The target is UPF0235 protein SAMN06264365_102498 from Actinomycetota, possibly a single domain of it: MARREVPSGVSVPVRVRPGAGRTRVGGRYAGPRGPALIVAVGAPAVDGKATEAVRRALADALGVRPAEVALRIGATSRDKVFTVDAPAADLEPILARLLGA

The starting nanobody, numbered sequentially rather than by an antibody scheme: QVQLQESGGGLVQPGGSLRLSCAASGFTLSDYLTYWVRQAPGEGREWVSVIGPKGGTTYYADSVKGRFTIARDNVKNTLYLLMDSLKSDDTAVYYCAALRTGENSFPFILHWGQGTQVTVSS

Structure prediction before any mutation:
Amino acid sequence: MARREVPSGVSVPVRVRPGAGRTRVGGRYAGPRGPALIVAVGAPAVDGKATEAVRRALADALGVRPAEVALRIGATSRDKVFTVDAPAADLEPILARLLGA
Amino acid sequence: QVQLQESGGGLVQPGGSLRLSCAASGFTLSDYLTYWVRQAPGEGREWVSVIGPKGGTTYYADSVKGRFTIARDNVKNTLYLLMDSLKSDDTAVYYCAALRTGENSFPFILHWGQGTQVTVSS
């Protein structure tokens, strides 16, 4: 049986705020898996729609393409983890700024 | 036990200088991207300055560029913020932080200090 390669990348825990007036990425939340980046999106908390909006907002905030951002954990939860296919050294200064906001 | 503890804050006149220290225990600062954030009364937090894990790359917010210097002493396991030409707008609680991203499915690690007050006033 063939095994799939596990995607490598930077793990970004996210706390989703659906139904926001505007998209915003910034701030930290004390989540079940430790500190998480707050992502507010306008999309409603309807299965799948908030997740896609968050994925695109996260990609935009980190300066990567959406294809480089994948949901790993939390498909039906506001506490999600995304993997980002980019070097940690490129992402960490951006993450520090976003988590500090 | 992991801890970041800031010190060196205080009351200073405009144009003055301060040196903030952030001592780390329970982990090695040089393995982390380390940085300063400040929060003025009634305002959100503002990112101030960051230094990379290996100490090569530094970044500064425009509001402090040319006046503040970030440095890390890996032997003392301590992060510094040297603040010159202080203005009233620099009045805030200053926090230090250390970030290390996770590999694969591991979450990132973020340590955050307790804060030290800087007040710039006549």

All structures and binding changes here come from computation, with none measured.

## Step 1: Position 101

What happens if we swap threonine 101 to tyrosine in the binder's CDR3 loop? Predicted affinity decreases sharply. Thr101 rests against the target's Val10 and Glu92, hydrogen bonding to Glu92 through both backbone and side chain. The variant cannot be placed reliably, perhaps because the ring is too large, and the starting design remains the current lead.

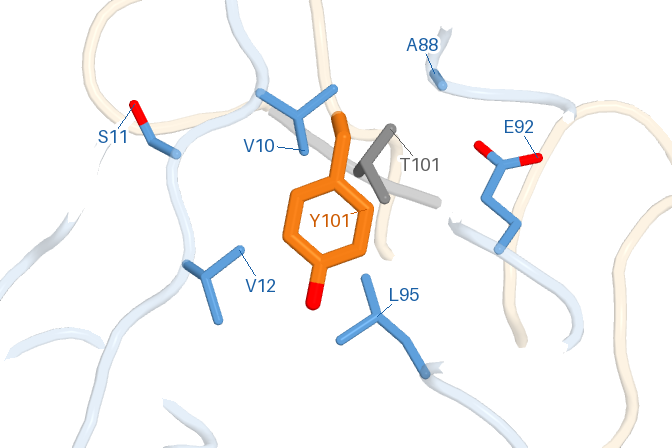
Threonine 101 (gray) to tyrosine (orange), with target residues including Val10 and Glu92 in blue. Here and below, any dashes link polar atoms that lie close in one sampled model; the text follows the consensus of the predictions, so the two can differ.

## Step 2: Position 101

And threonine 101 to histidine? Computed binding again goes far down, leaving no dependable bound model. Even this smaller ring probably cannot reproduce threonine's close fit and hydrogen bonding with target Glu92.

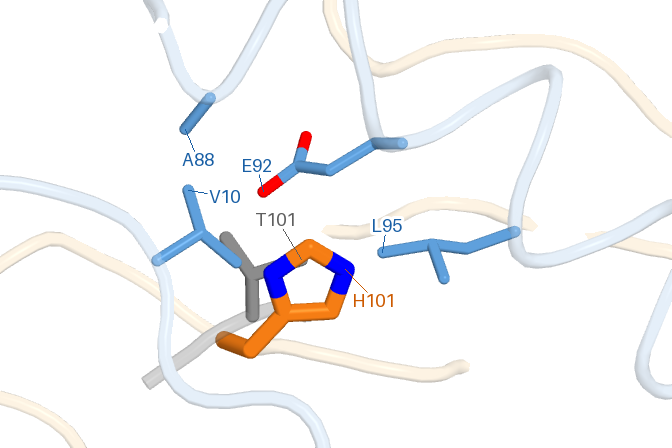
Threonine 101 to histidine, near target Val10, Ala88, Glu92 and Leu95.

## Step 3: Position 100

What does swapping neighboring arginine 100 to asparagine do? It is expected to reduce affinity greatly. Arg100 only grazes target Glu92, and the variant's placement is uncertain, so contacts explain little. Arginine may offer favorable charge or support the loop's shape.

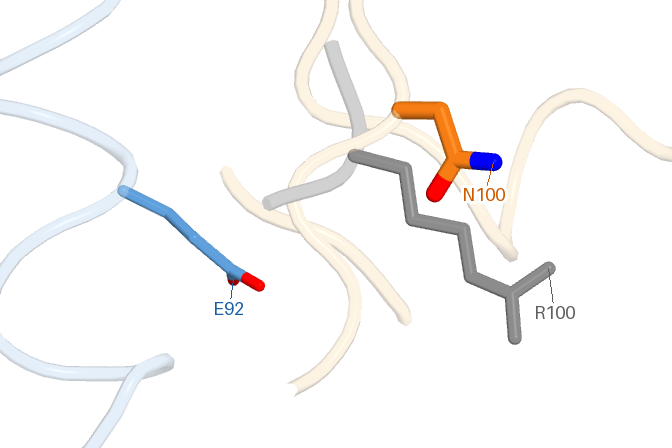
Arginine 100 to asparagine, with target Glu92.

## Step 4: Positions 33 and 35

In CDR1, how do leucine 33 to glutamate and tyrosine 35 to phenylalanine fare together? Predicted affinity decreases steeply. In the current lead, both sit on a target helix, Leu33 against Glu92 and Pro93, and Tyr35 against Ala96. The variant yields no convincing complex, and this step cannot separate the swaps' effects.

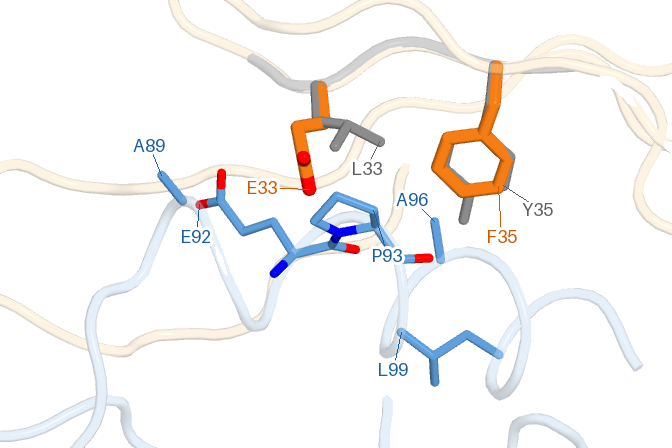
Leucine 33 to glutamate and tyrosine 35 to phenylalanine, overlaid on the earlier pose near target Glu92, Pro93 and Ala96.

## Step 5: Position 104

Back in CDR3, what about asparagine 104 to tryptophan? Computed binding goes down. The backbone of Asn104 hydrogen bonds to target Ser11. A bulky indole might disturb that arrangement, though the variant's structure is too uncertain to tell.

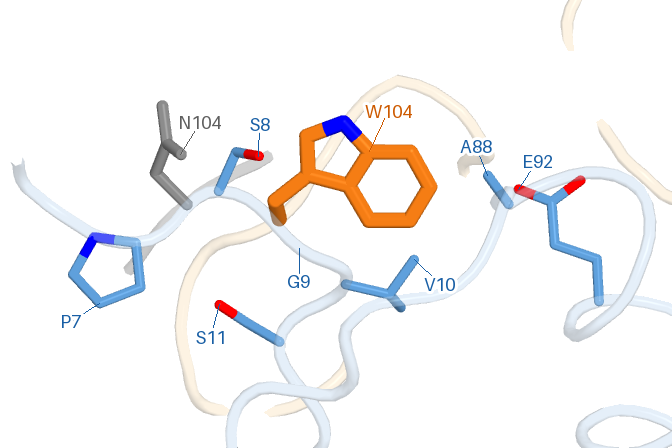
Asparagine 104 to tryptophan, overlaid on the earlier pose near target Gly9, Val10 and Ser11.

## Step 6: Positions 101 and 105

What follows from swapping threonine 101 to tryptophan and serine 105 to tryptophan? The pair is expected to reduce affinity. Ser105 only brushes target Ser11 and Arg72, whereas Thr101 is closely engaged. No reliable pose emerges. Losing threonine's hydrogen bond to target Glu92 is a plausible cause, but either swap could contribute.

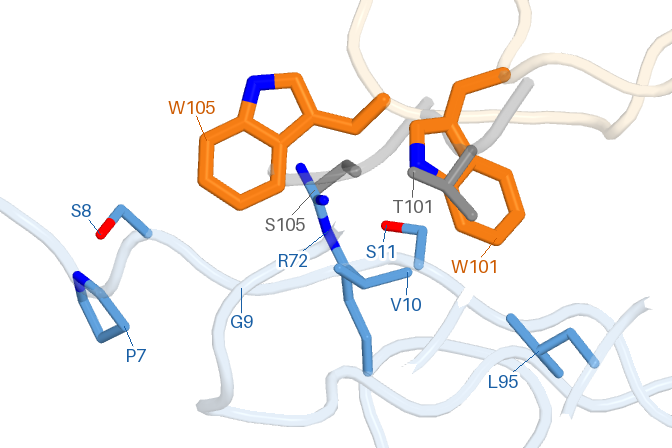
Threonine 101 and serine 105 each to tryptophan, near target Val10, Ser11 and Arg72.

## Step 7: Position 106

How does the binder respond to phenylalanine 106 to asparagine in CDR3? Predicted affinity increases, and this variant becomes the current lead. Both residues merely skim target Ser11, so direct contacts do not explain the gain. A polar amide may suit this spot better than a greasy ring with little to lean on.

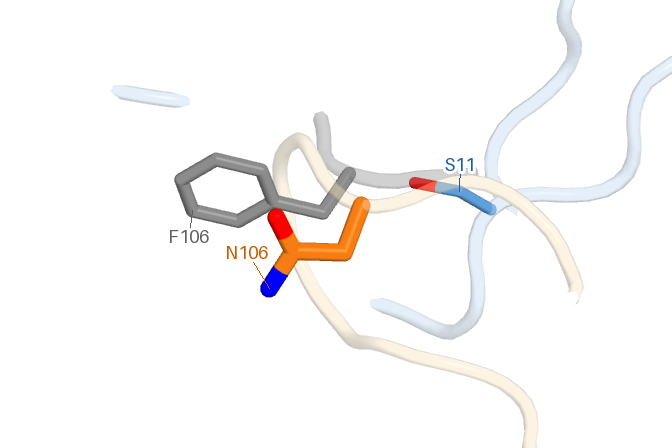
Phenylalanine 106 to asparagine, with target Ser11.

## Step 8: Positions 103 and 104

With Asn106 in place, what comes of glutamate 103 to arginine plus asparagine 104 to glycine? Computed binding goes down sharply. Glu103 lightly touches target Gly9 and Ser11, while Asn104 now hydrogen bonds through its backbone to target Arg72 and the backbone of Gly9. The variant has no trustworthy pose. Glycine may loosen the loop, although it is not tested alone.

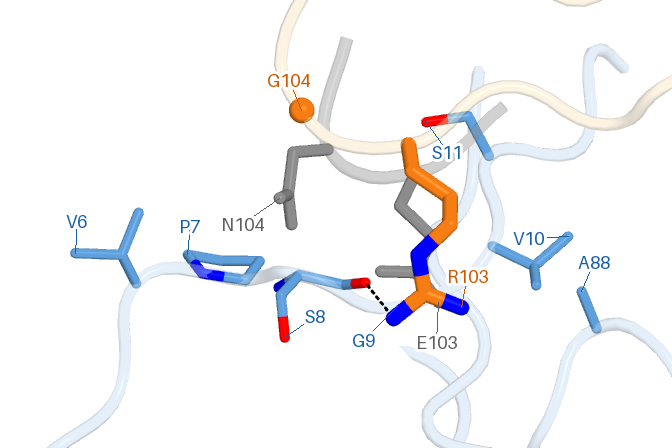
Glutamate 103 to arginine and asparagine 104 to glycine, near target Ser8, Gly9 and Ser11.

## Step 9: Position 33

What does leucine 33 to glutamate do by itself? Predicted affinity decreases greatly, this time with Tyr35 untouched. The bound arrangement is unresolved, but replacing leucine's nonpolar contact with target Glu92 and Pro93 would probably put two negative charges side by side.

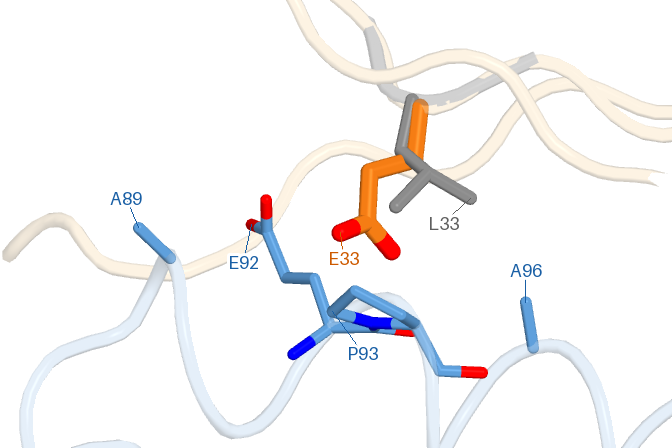
Leucine 33 to glutamate, overlaid on the earlier pose near target Ala89, Glu92 and Pro93.

## Step 10: Position 35

How about tyrosine 35 to arginine? This swap is expected to reduce affinity. Arginine keeps tyrosine's contact with target Ala96 but brings positive charge near target Arg28. Repulsion is the likely cost.

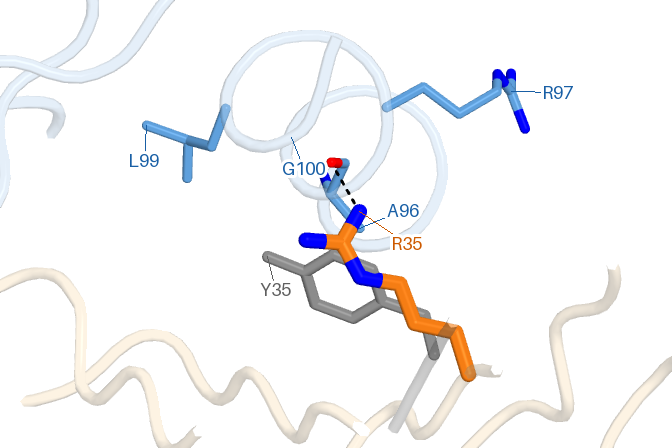
Tyrosine 35 to arginine, near target Ala96, Arg97, Leu99 and Gly100.

## Step 11: Positions 102 and 103

What if glycine 102 to serine accompanies glutamate 103 to arginine? Computed binding goes up, and both swaps join Asn106 in the current lead. Ser102 preserves glycine's backbone-to-backbone hydrogen bond with target Ser11, while Arg103 spreads light contact across target Ser8 through Ser11. Serine may steady the loop and arginine may add reach, but neither can be credited alone. The result also points suspicion in step 8 toward Gly104.

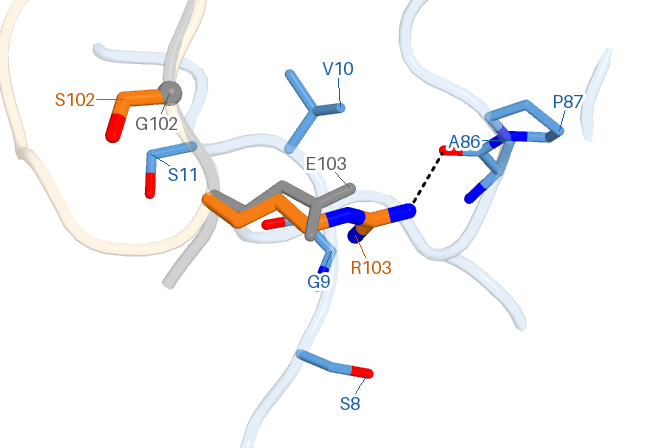
Glycine 102 to serine and glutamate 103 to arginine, near target Ser8 through Ser11, Ala86 and Pro87.

## Step 12: Position 99

What is the effect of swapping the binder's leucine 99 to arginine in CDR3? Predicted affinity decreases steeply. This leucine nestles against Leu95, Ala96 and Leu99 of the target helix. The variant cannot be positioned with confidence, presumably because that nonpolar patch offers nothing to offset a buried charge.

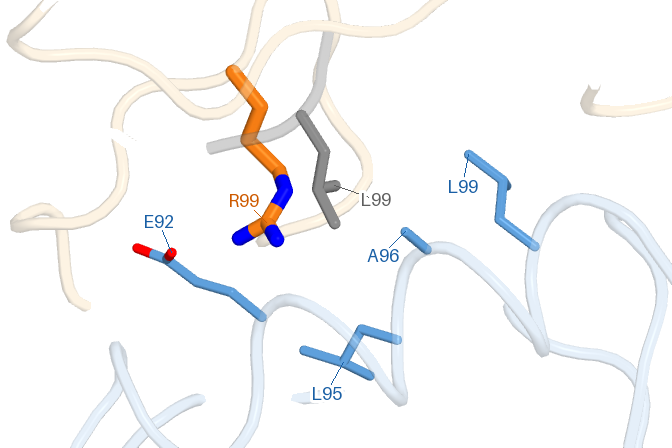
Binder leucine 99 to arginine, near target Leu95, Ala96 and Leu99.

## Step 13: Position 33

With Ser102 and Arg103 present, how does leucine 33 to glutamate fare? It is again expected to reduce affinity greatly, and no credible complex results. Leu33 still meets target Glu92 and Pro93 in the current lead, so the same charge conflict probably applies.

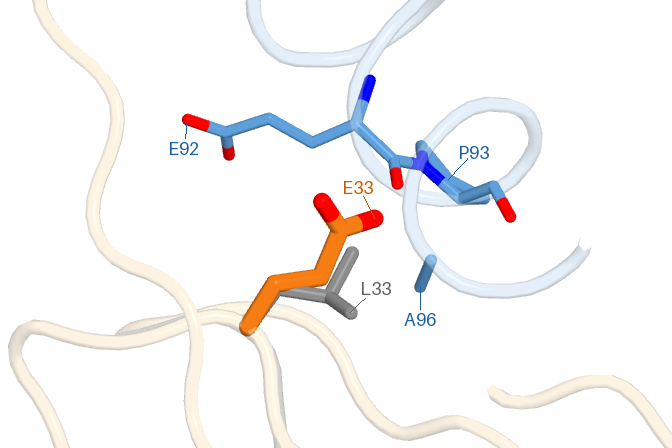
Leucine 33 to glutamate, overlaid on the earlier pose near target Glu92, Pro93 and Ala96.

## Step 14: Position 107

What would you expect from proline 107 to valine in CDR3? Predicted affinity increases, and Val107 is carried into the current lead. Like proline, valine lies against target Arg33, but neighboring Asn106 now gains contact with target Ile73 and Val81. Removing proline's backbone constraint may let the loop settle there.

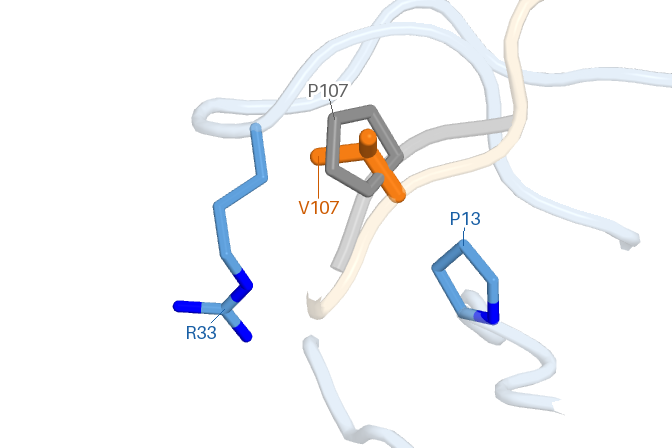
Proline 107 to valine, with target Pro13 and Arg33.

## Step 15: Positions 35 and 106

Where do tyrosine 35 to threonine and asparagine 106 to aspartate take us? Computed binding goes far down. Asp106 retains target Ile73 and Val81, adds Arg33 and forms a salt bridge with Arg72. Thr35, however, loses target Ala96 and finds no stable partner. That loss may outweigh the salt bridge, though aspartate could carry its own cost in shedding water.

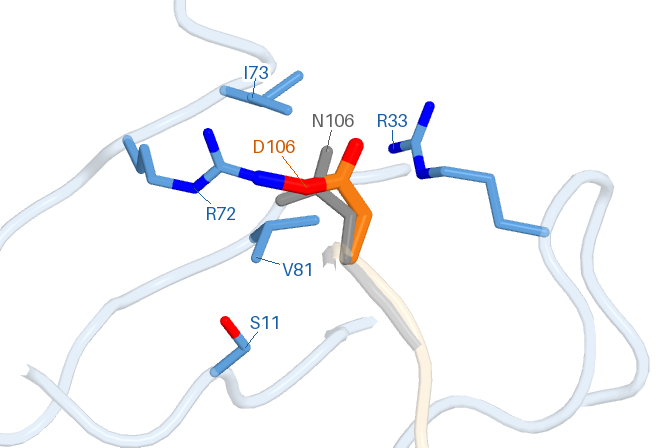
Asparagine 106 to aspartate, near target Arg33, Arg72, Ile73 and Val81.

## Step 16: Position 102

What happens with serine 102 to asparagine? The swap is expected to reduce affinity, so Ser102 stays. The backbone hydrogen bond with target Ser11 survives, but the binder's Arg103 loses contact with target Val10. The larger side chain may nudge the loop out of position.

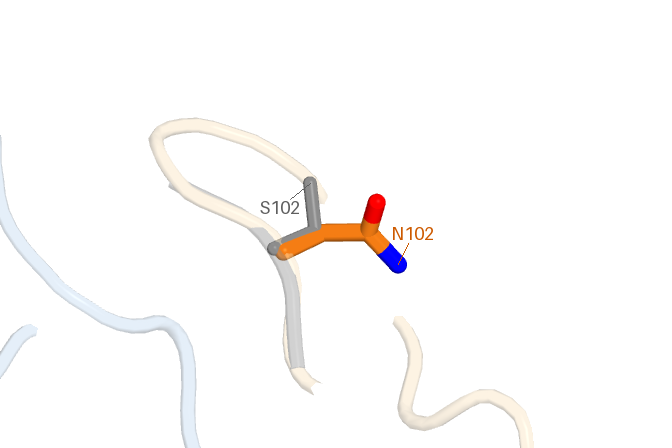
Serine 102 to asparagine, with no target residue near enough to draw.

## What the target asks of a binder

The best design overall combines glycine 102 to serine, glutamate 103 to arginine, phenylalanine 106 to asparagine and proline 107 to valine. Its interface is confidently modelled, and its predicted affinity is far above that of the start.

Its sequence: QVQLQESGGGLVQPGGSLRLSCAASGFTLSDYLTYWVRQAPGEGREWVSVIGPKGGTTYYADSVKGRFTIARDNVKNTLYLLMDSLKSDDTAVYYCAALRTSRNSNVFILHWGQGTQVTVSS

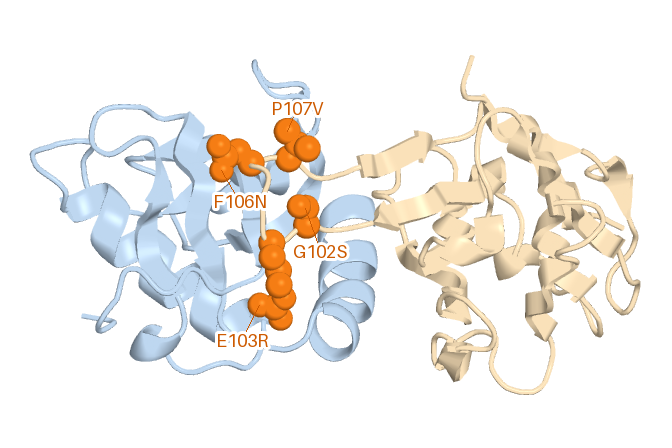
The final complex, with the target pale blue, the binder pale orange and side chains that differ from the start as orange spheres.

So what do the predictions favor? Against the target helix spanning Glu92 to Leu99, they favor nonpolar leucines at binder positions 33 and 99, tyrosine at 35, and a compact, hydrogen-bonding threonine at 101, with Arg100 retained beside it. The binder's Trp47, Tyr59, Phe108, Leu110 and Trp112 also make contact, though no step tests them.

Along the rest of CDR3, they favor a small serine at 102, its backbone paired with target Ser11, together with Arg103, which in the final model lies against target Gly9 and Val10 and hydrogen bonds to the backbone of Ala86. They also favor keeping Asn104, with polar Asn106 and Val107 reaching the target's Ile73, Val81 and Arg33.

The predictions argue against rings at binder position 101, asparagine at 100 or 102, tryptophan or possibly glycine at 104, negative charge at 33 and positive charge at 35 or 99. Shortening Tyr35 also looks risky, even alongside a new salt bridge elsewhere.